# Nanobody changes against a DUF4440 domain-containing protein

The target was a DUF4440 domain-containing protein from Flavobacteriaceae: MKIKSLIILSLASIWITNCSQPPKDVTEEIVAANKVFIELFNAHKGTEIGNLYTEGGRLFPVNSPVIEGQEAIGQFWSAVFDMGIDNGVLTTVEVESFGDTAVEEGAYSLFDSNNNKLDEGKYIIVWKNVDGQWRLDRDIFSTNMPAPQPAQEEAPAEDNSETEN

The starting binder was a 121-residue nanobody: QVQLQESGGGLVQAGGSLRLSCAASRSIDNMIMANWYRQPPGMQRELVATILFDYFTKYADSVKGRFTISRDRARNTVYLQMNSLKPEDTGVYYCNAKLLPSGSAPYEEYWGQGTQVTVSS

Computed backbone of the complex, before any changes:
């Protein structure tokens, strides 16, 4: 039956064509979502920032436990504002999409109310498209600033501890 | 349900050093911020040092460069290293911690009982 051979070739052609399509470029959508985030950040709206995450969203601060869920993430950002971090800048470096998932690499700077730079660093965000809206699903950031060194007690040892023998 | 206990205070001569400890009675792994306050004799309590996320630090101008706040997660303890002490550093020192709740409140806040620091000239 020659018809069965033609069907097999057609299915193979469809299969190959579908596998070669490039991912959608969602960079402008992610940049727009970051604009909303930074507007809320600069307005000190921690609860509203938390609502930009997925229901099971997770935030990964440096040297801290994972912050899980919209409420806890909102409280986290509110604490950041209480410390005196006033405003920030986000810069998207790269976005790669995988259907309803996107991965963003970016950089950030944070400032006090006098525009003194307090922090700078980089981030990776896994975004999820939920009902046509891009939401933060996994959010990790890492400061470029060195960790504070514990101050050593100034040792009088050079003056008296070793020489007492 | 968390108790904070300060220790390491006492009498010290000007130019000396002290390390204050603030030990928590239970795990504080969900702590996002710790503070040291002090109350000089006859004055209002004032903020001395803050640590957020174990690395964002802020200090009162009067102690910057002399005092260092730090945290030891394994010991559930927050420290204040105080070097080059001055008589104006005299006061009762209090630790304060802010913890993320698992529930609906924005955060839980706890205070220690305080420890006396007296710096003689």
């Amino acid at each position: 039956m020659k018809i069965k051979s033609l069907i097999i070739l057609s299915l193979a052609s469809i299969w190959i064509t579908n596998c070669s399509q490039p991912p959608k470029d969602v960079t402008e959508e992610i940049v727009a979502a970051n604009k909303v985030f930074i507007e809320l950040f600069n307005a000190h709206k921690g609860t509203e920032i938390g609502n930009l995450y997925t229901e099971g969203g997770r935030l990964f601060p440096v040297n801290s436990p994972v912050i899980e869920g919209q409420e806890a993430i909102g409280q986290f950002w509110s604490a950041v504002f209480d410390m005196g971090i006033d405003n920030g800048v986000l810069t998207t470096v790269e976005v790669e999409s995988f259907g309803d998932t996107a991965v963003e690499e970016g950089a950030y700077s944070l400032f006090d109310s006098n525009n003194n730079k307090l922090d700078e660093g980089k981030y990776i965000i896994v975004w999820k498209n939920v009902d046509g809206q891009w939401r933060l699903d996994r959010d990790i950031f890492s400061t470029n600033m060195p960790a504070p060194q514990p101050a050593q007690e100034e040792a009088p040892a050079e003056d008296n501890s070793e020489t007492e023998n | 349900q968390v108790q904070l206990q300060e220790s390491g205070g006492g009498l010290v001569q000007a130019g000396g050093s002290l390390r204050l400890s603030c030990a928590a009675s239970r795990s504080i792994d969900n702590m996002i911020m710790a503070n040291w306050y002090r109350q000089p004799p006859g004055m209002q309590r004032e903020l001395v040092a803050t640590i957020l996320f174990d690395y964002f630090t802020k200090y009162a101008d009067s102690v910057k460069g002399r005092f260092t706040i730090s945290r030891d997660r394994a010991r559930n303890t927050v420290y204040l290293q105080m070097n080059s002490l001055k008589p104006e550093d005299t006061g009762v020192y209090y630790c304060n911690a802010k913890l993320l709740p698992s529930g609906s409140a924005p955060y839980e806040e706890y205070w220690g009982q305080g420890t006396q620091v007296t710096v003689s000239s």

Numbering is sequential along each chain and follows no antibody scheme. All structures and effects were computed from models of the interface, and none was measured experimentally.

The site combined a greasy helical face (target Phe76, Ala79, Val80 and Met83), a loop from Pro61 to Ile67, and strand residues including Asp119, Phe141 and Thr143. The nanobody began with most of its contacts in CDR2, from Leu52 through Phe56. Its CDR1 Met33 rested on target Met83, its CDR3 Leu100 met target Ile67, and its framework Arg73 hydrogen-bonded to the backbone of target Asn63.

## Round 1: L52M

L52M left predicted affinity essentially unchanged. Binder Leu52 in CDR2 had rested against target Val80 and Met83, and methionine reached the same pair, while binder Thr50 lost contact with Met83. One flexible hydrophobic side chain apparently stood in for another. The starting sequence remained the working design.

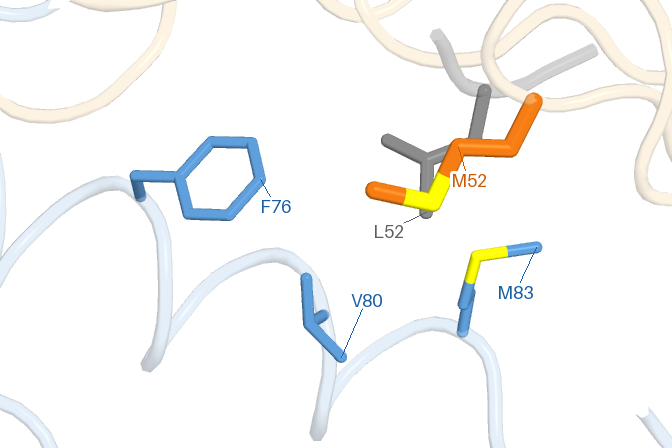
L52M near target Phe76, Val80 and Met83, with the old side chain gray, the new one orange and target residues blue. Only one of the repeated predictions is pictured each time, with dashes for its possible hydrogen bonds; the discussion ignores those that don't recur across predictions.

## Round 2: L52I and L100V

With L52I and L100V, predicted affinity decreased. The model could not place this variant reliably, so nothing could be said about replacements for the original contacts, binder Leu52 with target Val80 and Met83, and binder Leu100 with target Ile67. Both new residues branch at the beta carbon, which may have crowded the backbone or limited their reach. Their effects could not be separated, and neither was kept.

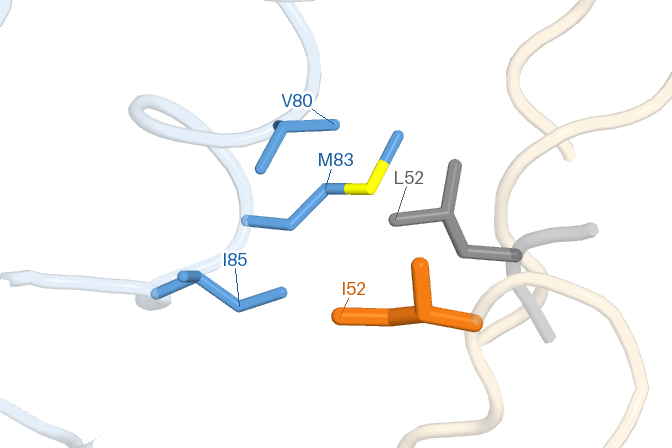
L52I beside target Val80, Met83 and Ile85.

## Round 3: Y55M and K58L

The CDR2 pair Y55M and K58L was inferior by the score and was dropped. Binder Tyr55 had lain against target Val62, Thr143 and Pro148, whereas Lys58 only grazed target Met83. No dependable binding mode emerged. Losing the broad ring was a plausible cause, though removing the lysine's charge could also have mattered.

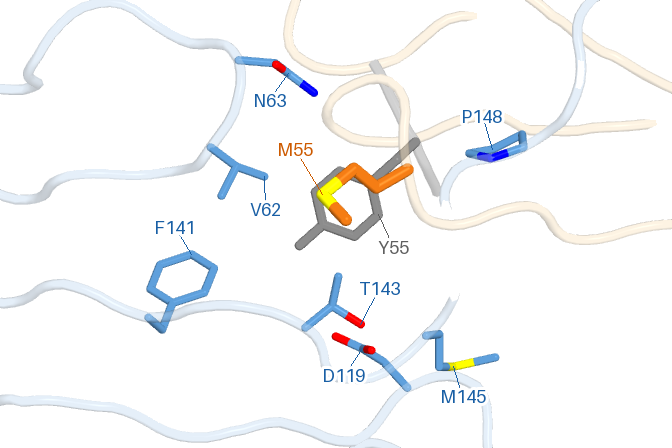
Y55M among target Val62, Asn63, Asp119, Phe141, Thr143, Met145 and Pro148.

## Round 4: L100P

Predicted affinity was lower with L100P. Leucine had given CDR3 a hydrophobic contact with target Ile67, and the proline variant had no trustworthy placement. Proline has less reach, lacks a backbone NH and restricts loop shape, any of which might have hurt. Leu100 stayed.

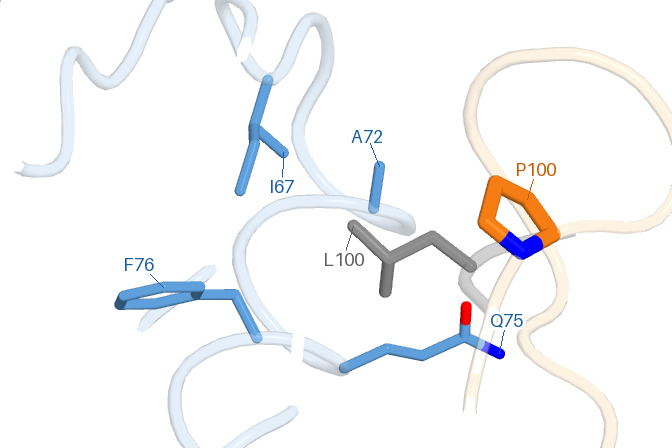
L100P with target Ile67, Ala72, Gln75 and Phe76.

## Round 5: Y55G

Y55G decreased predicted affinity and was discarded. Glycine removed the whole side chain that had covered target Val62, Thr143 and Pro148, and the docking became uncertain. This lone change suggested that binder position 55 needed bulk, although extra backbone flexibility may have contributed.

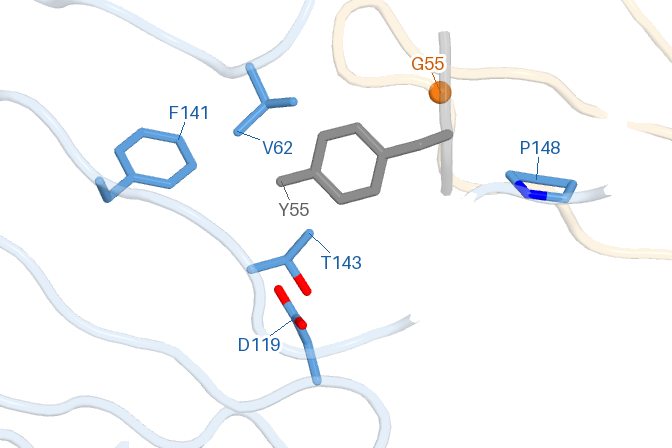
Y55G laid onto the earlier design's pose, with target Val62, Asp119, Phe141, Thr143 and Pro148.

## Round 6: L52V and T57I

Combining L52V with T57I gave a design that was inferior by the score. Binder Leu52 had contacted target Val80 and Met83, while Thr57 merely brushed Met83 and Pro148. The variant's orientation was unresolved. As in round 2, a beta-branched residue may have suited position 52 poorly, but a second change again clouded the reading. Both were left behind.

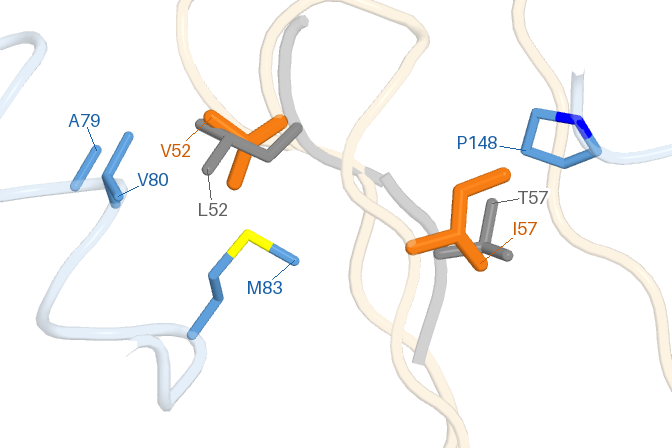
L52V and T57I near target Ala79, Val80, Met83 and Pro148.

## Round 7: Y55F and P101S

Predicted affinity held about level with Y55F and P101S. Binder Phe55 retained target Thr143 but lost the tyrosine's contacts with Val62 and Pro148. In CDR3, Ser101 lightly touched target Gln75, where proline had had no consistent partner. Beside the glycine and methionine results, this suggested that the ring at 55 mattered more than its hydroxyl. Neither change was adopted.

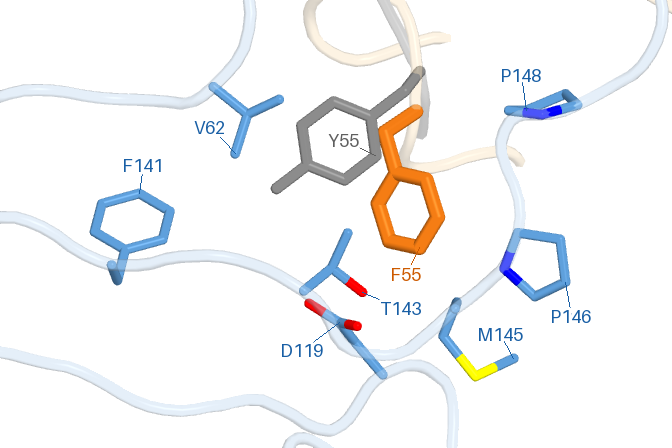
Y55F with target Val62, Asp119, Phe141, Thr143, Met145, Pro146 and Pro148.

## Round 8: M31P

M31P was roughly neutral by the score. Binder Met31 in CDR1 had made no lasting contact, and proline settled against target Ile67. The two nonpolar surfaces were compatible, but the added contact brought no evident benefit, so the working design was still the original.

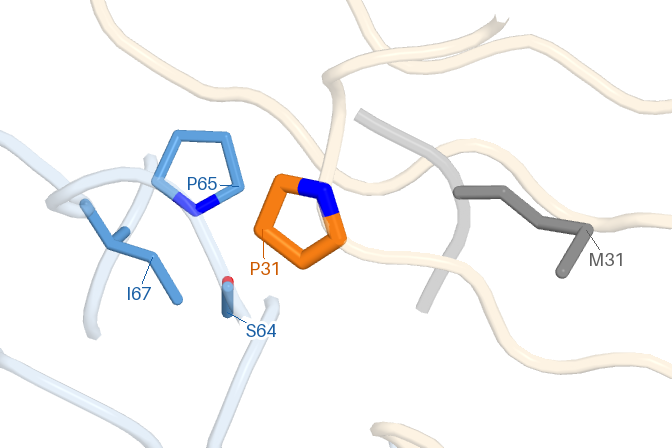
M31P beside target Ser64, Pro65 and Ile67.

## Round 9: F53M and F56L

With F53M and F56L, predicted affinity increased greatly. Binder Phe53 had contacted target Pro61, Phe76 and Val80. Methionine kept the first two, exchanged Val80 for Val62 and Phe141, and made a backbone hydrogen bond to Asn63. Binder Leu56 preserved the phenylalanine's contacts with target Met83 and Asp119. Elsewhere, binder Tyr55 picked up target Met145, and Pro101 picked up Ala72.

A pliable chain may have fitted between the target's loop, helix and strand better than a rigid ring, letting CDR2 seat more closely. Neither change was tested alone, so the credit belonged to the pair, and both entered the working design.

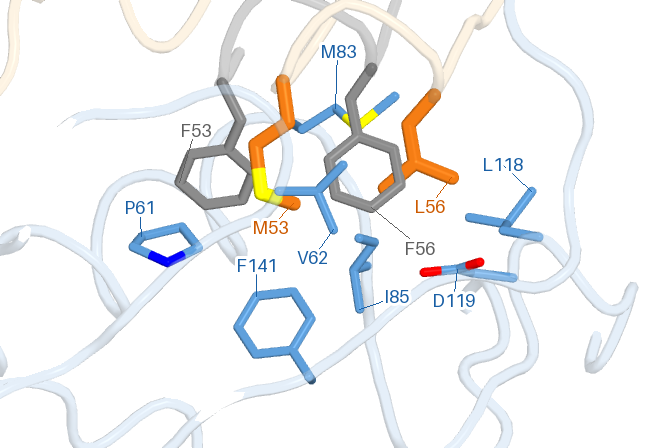
F53M and F56L among target Pro61, Val62, Met83, Ile85, Leu118, Asp119 and Phe141.

## Round 10: L52M

On this background, L52M was superior by the score and was kept. Leucine had reached only target Val80 and Met83, while methionine now also reached Phe76 and Ala79. Binder Leu56 gained target Ile85 and Leu118, binder Ile32 moved from target Phe76 to Ala79, and binder Pro101 lost Ala72 and Gln75.

The same change had been neutral in round 1. Presumably the new neighbors at 53 and 56 allowed the long, unbranched side chain to spread along the helix.

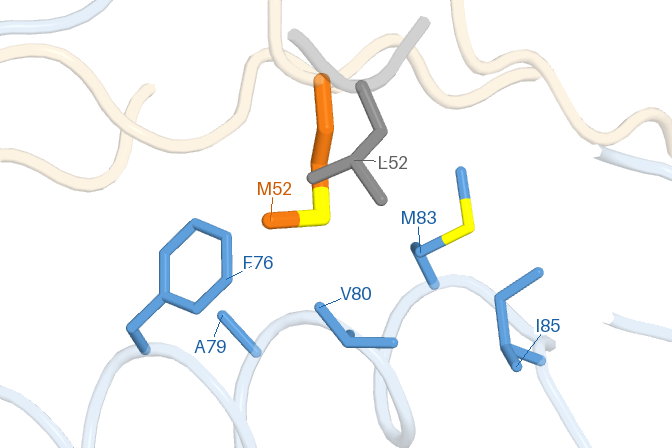
L52M against target Phe76, Ala79, Val80, Met83 and Ile85.

## Round 11: I51F and M53Y

Predicted affinity was far lower with I51F and M53Y, and both were rejected. Binder Ile51 had only skimmed target Pro148, but Met53 had fitted among Pro61, Val62, Phe76 and Phe141. The model found no convincing arrangement for the variant. A rigid ring with a polar tip could have disrupted the nonpolar fit at 53, or the larger residue at 51 could have distorted CDR2.

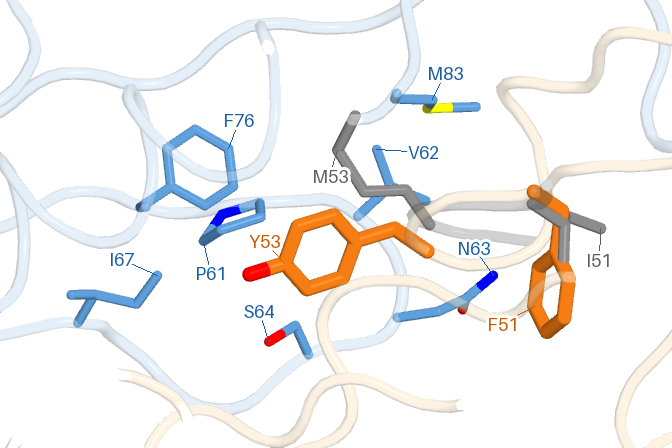
M53Y and I51F with target Pro61, Val62, Asn63, Ser64, Ile67, Phe76 and Met83.

## Round 12: N30G and M31P

Together, N30G and M31P increased predicted affinity and were carried forward. Neither original CDR1 residue had held a steady contact. Gly30 now brushed target Pro65, and Pro31 lay on Ile67. Binder Leu100 shifted from target Ile67 and Gln75 to Phe76 and Ala79, binder Pro101 regained Gln75, and binder Ile32 lost Ala79.

Glycine may have allowed a turn that proline then stiffened, with Pro31 covering Ile67 while Leu100 served the helix. M31P alone had been neutral on an earlier background, so the gain could not be assigned to either residue.

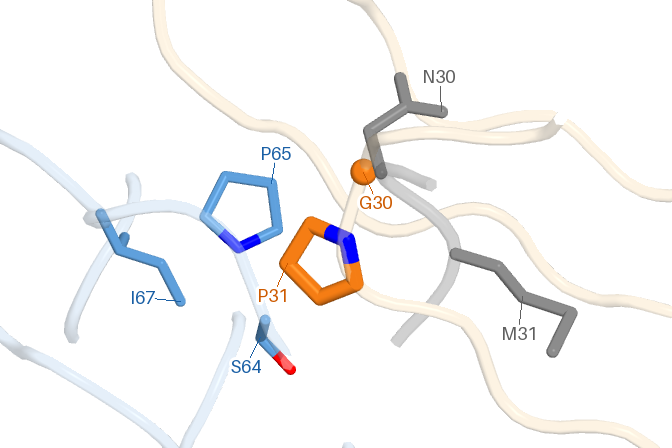
M31P and N30G next to target Ser64, Pro65 and Ile67.

## Round 13: D29S

D29S made no appreciable difference to predicted affinity. Both aspartate and serine at this CDR1 position made only glancing contact with target Pro65, so the charge seemed unimportant at the rim. The working design kept Asp29.

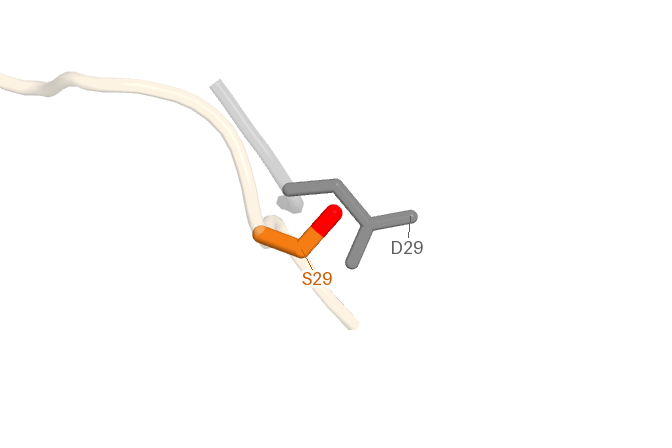
D29S, with no target residue close enough to be drawn.

## Round 14: G30D and I51R

The variant with G30D and I51R was far inferior by the score. Binder Gly30 had grazed target Pro65 and Ile51 now rested on Pro148, but neither charged replacement found a steady partner. The nanobody shifted, losing its Pro31 contact with target Ile67, its Leu100 contact with Ala79, and a salt bridge from its Lys58 to target Asp112. New contacts from binder Ile32 to target Phe76 and from Lys58 to Met83 did not compensate.

Aspartate may have disturbed the CDR1 turn, and arginine was probably a poor substitute for a nonpolar residue. Both changes were dropped.

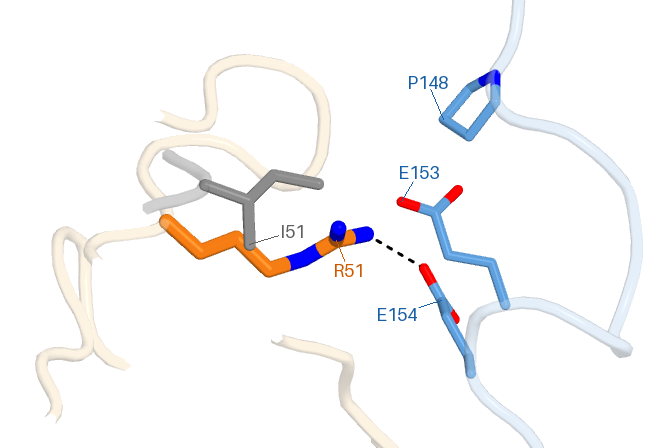
I51R with target Pro148, Glu153 and Glu154.

## Round 15: I32S

After I32S, predicted affinity was about the same. Neither side chain at this CDR1 position engaged the target consistently, which fitted its tolerance of a small polar residue. Binder Arg73 lost its packing against target Asn63, for no obvious reason. Ile32 was retained.

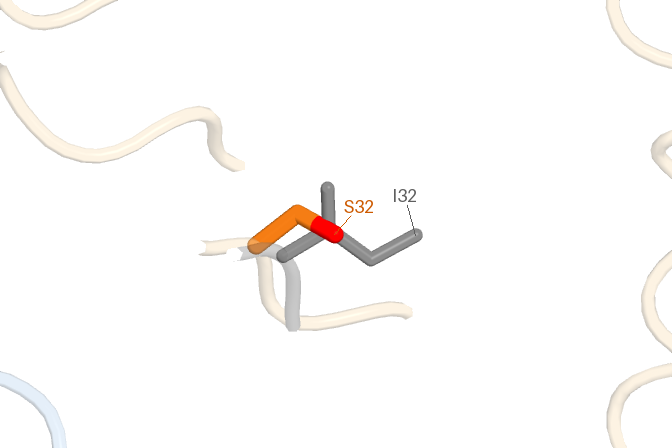
I32S, with no target residue near enough to show.

## The resulting design

The best design came from round 12 and carried N30G, M31P, L52M, F53M and F56L. Its interface was confidently modelled, and its predicted affinity was far higher than at the start.

Its sequence was: QVQLQESGGGLVQAGGSLRLSCAASRSIDGPIMANWYRQPPGMQRELVATIMMDYLTKYADSVKGRFTISRDRARNTVYLQMNSLKPEDTGVYYCNAKLLPSGSAPYEEYWGQGTQVTVSS

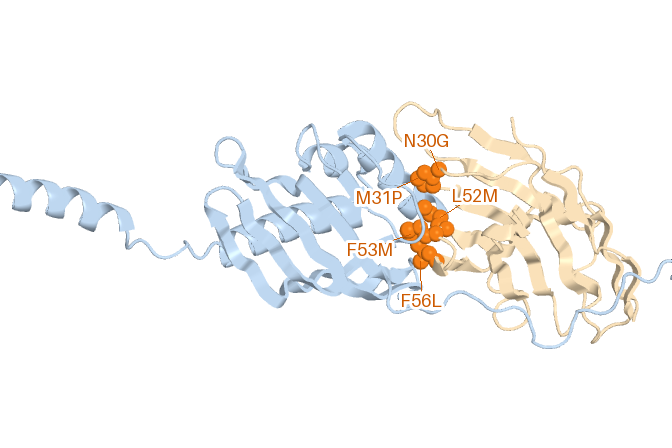
The whole final complex, with the target pale blue, the binder pale orange and side chains that differ from the start as orange spheres.

## What this target wants from a binder

The predictions favored an interface centered on CDR2, with flexible hydrophobic side chains. Binder Met52 covered the helix from target Phe76 to Met83, Met53 fitted among Pro61, Val62, Phe76 and Phe141, and Leu56 met Met83, Ile85 and Leu118. Position 55 appeared to need an aromatic ring over target Val62, Thr143 and Met145, and its tyrosine also hydrogen-bonded to Asp119.

Around that core, the best model placed binder Gly30 and Pro31 by the target's Pro65 and Ile67, and binder Leu100 on the helix. Polar support came from binder Lys58 pairing with target Asp112 and binder Arg73 bonding to the Asn63 backbone. Binder positions 29 and 32 each tolerated serine.

The predictions argued most directly against glycine at 55 and proline at 100. Beta-branched residues at 52, tyrosine at 53, methionine at 55, aspartate at 30, and phenylalanine or arginine at 51 also looked unfavorable, though each was seen only alongside another change.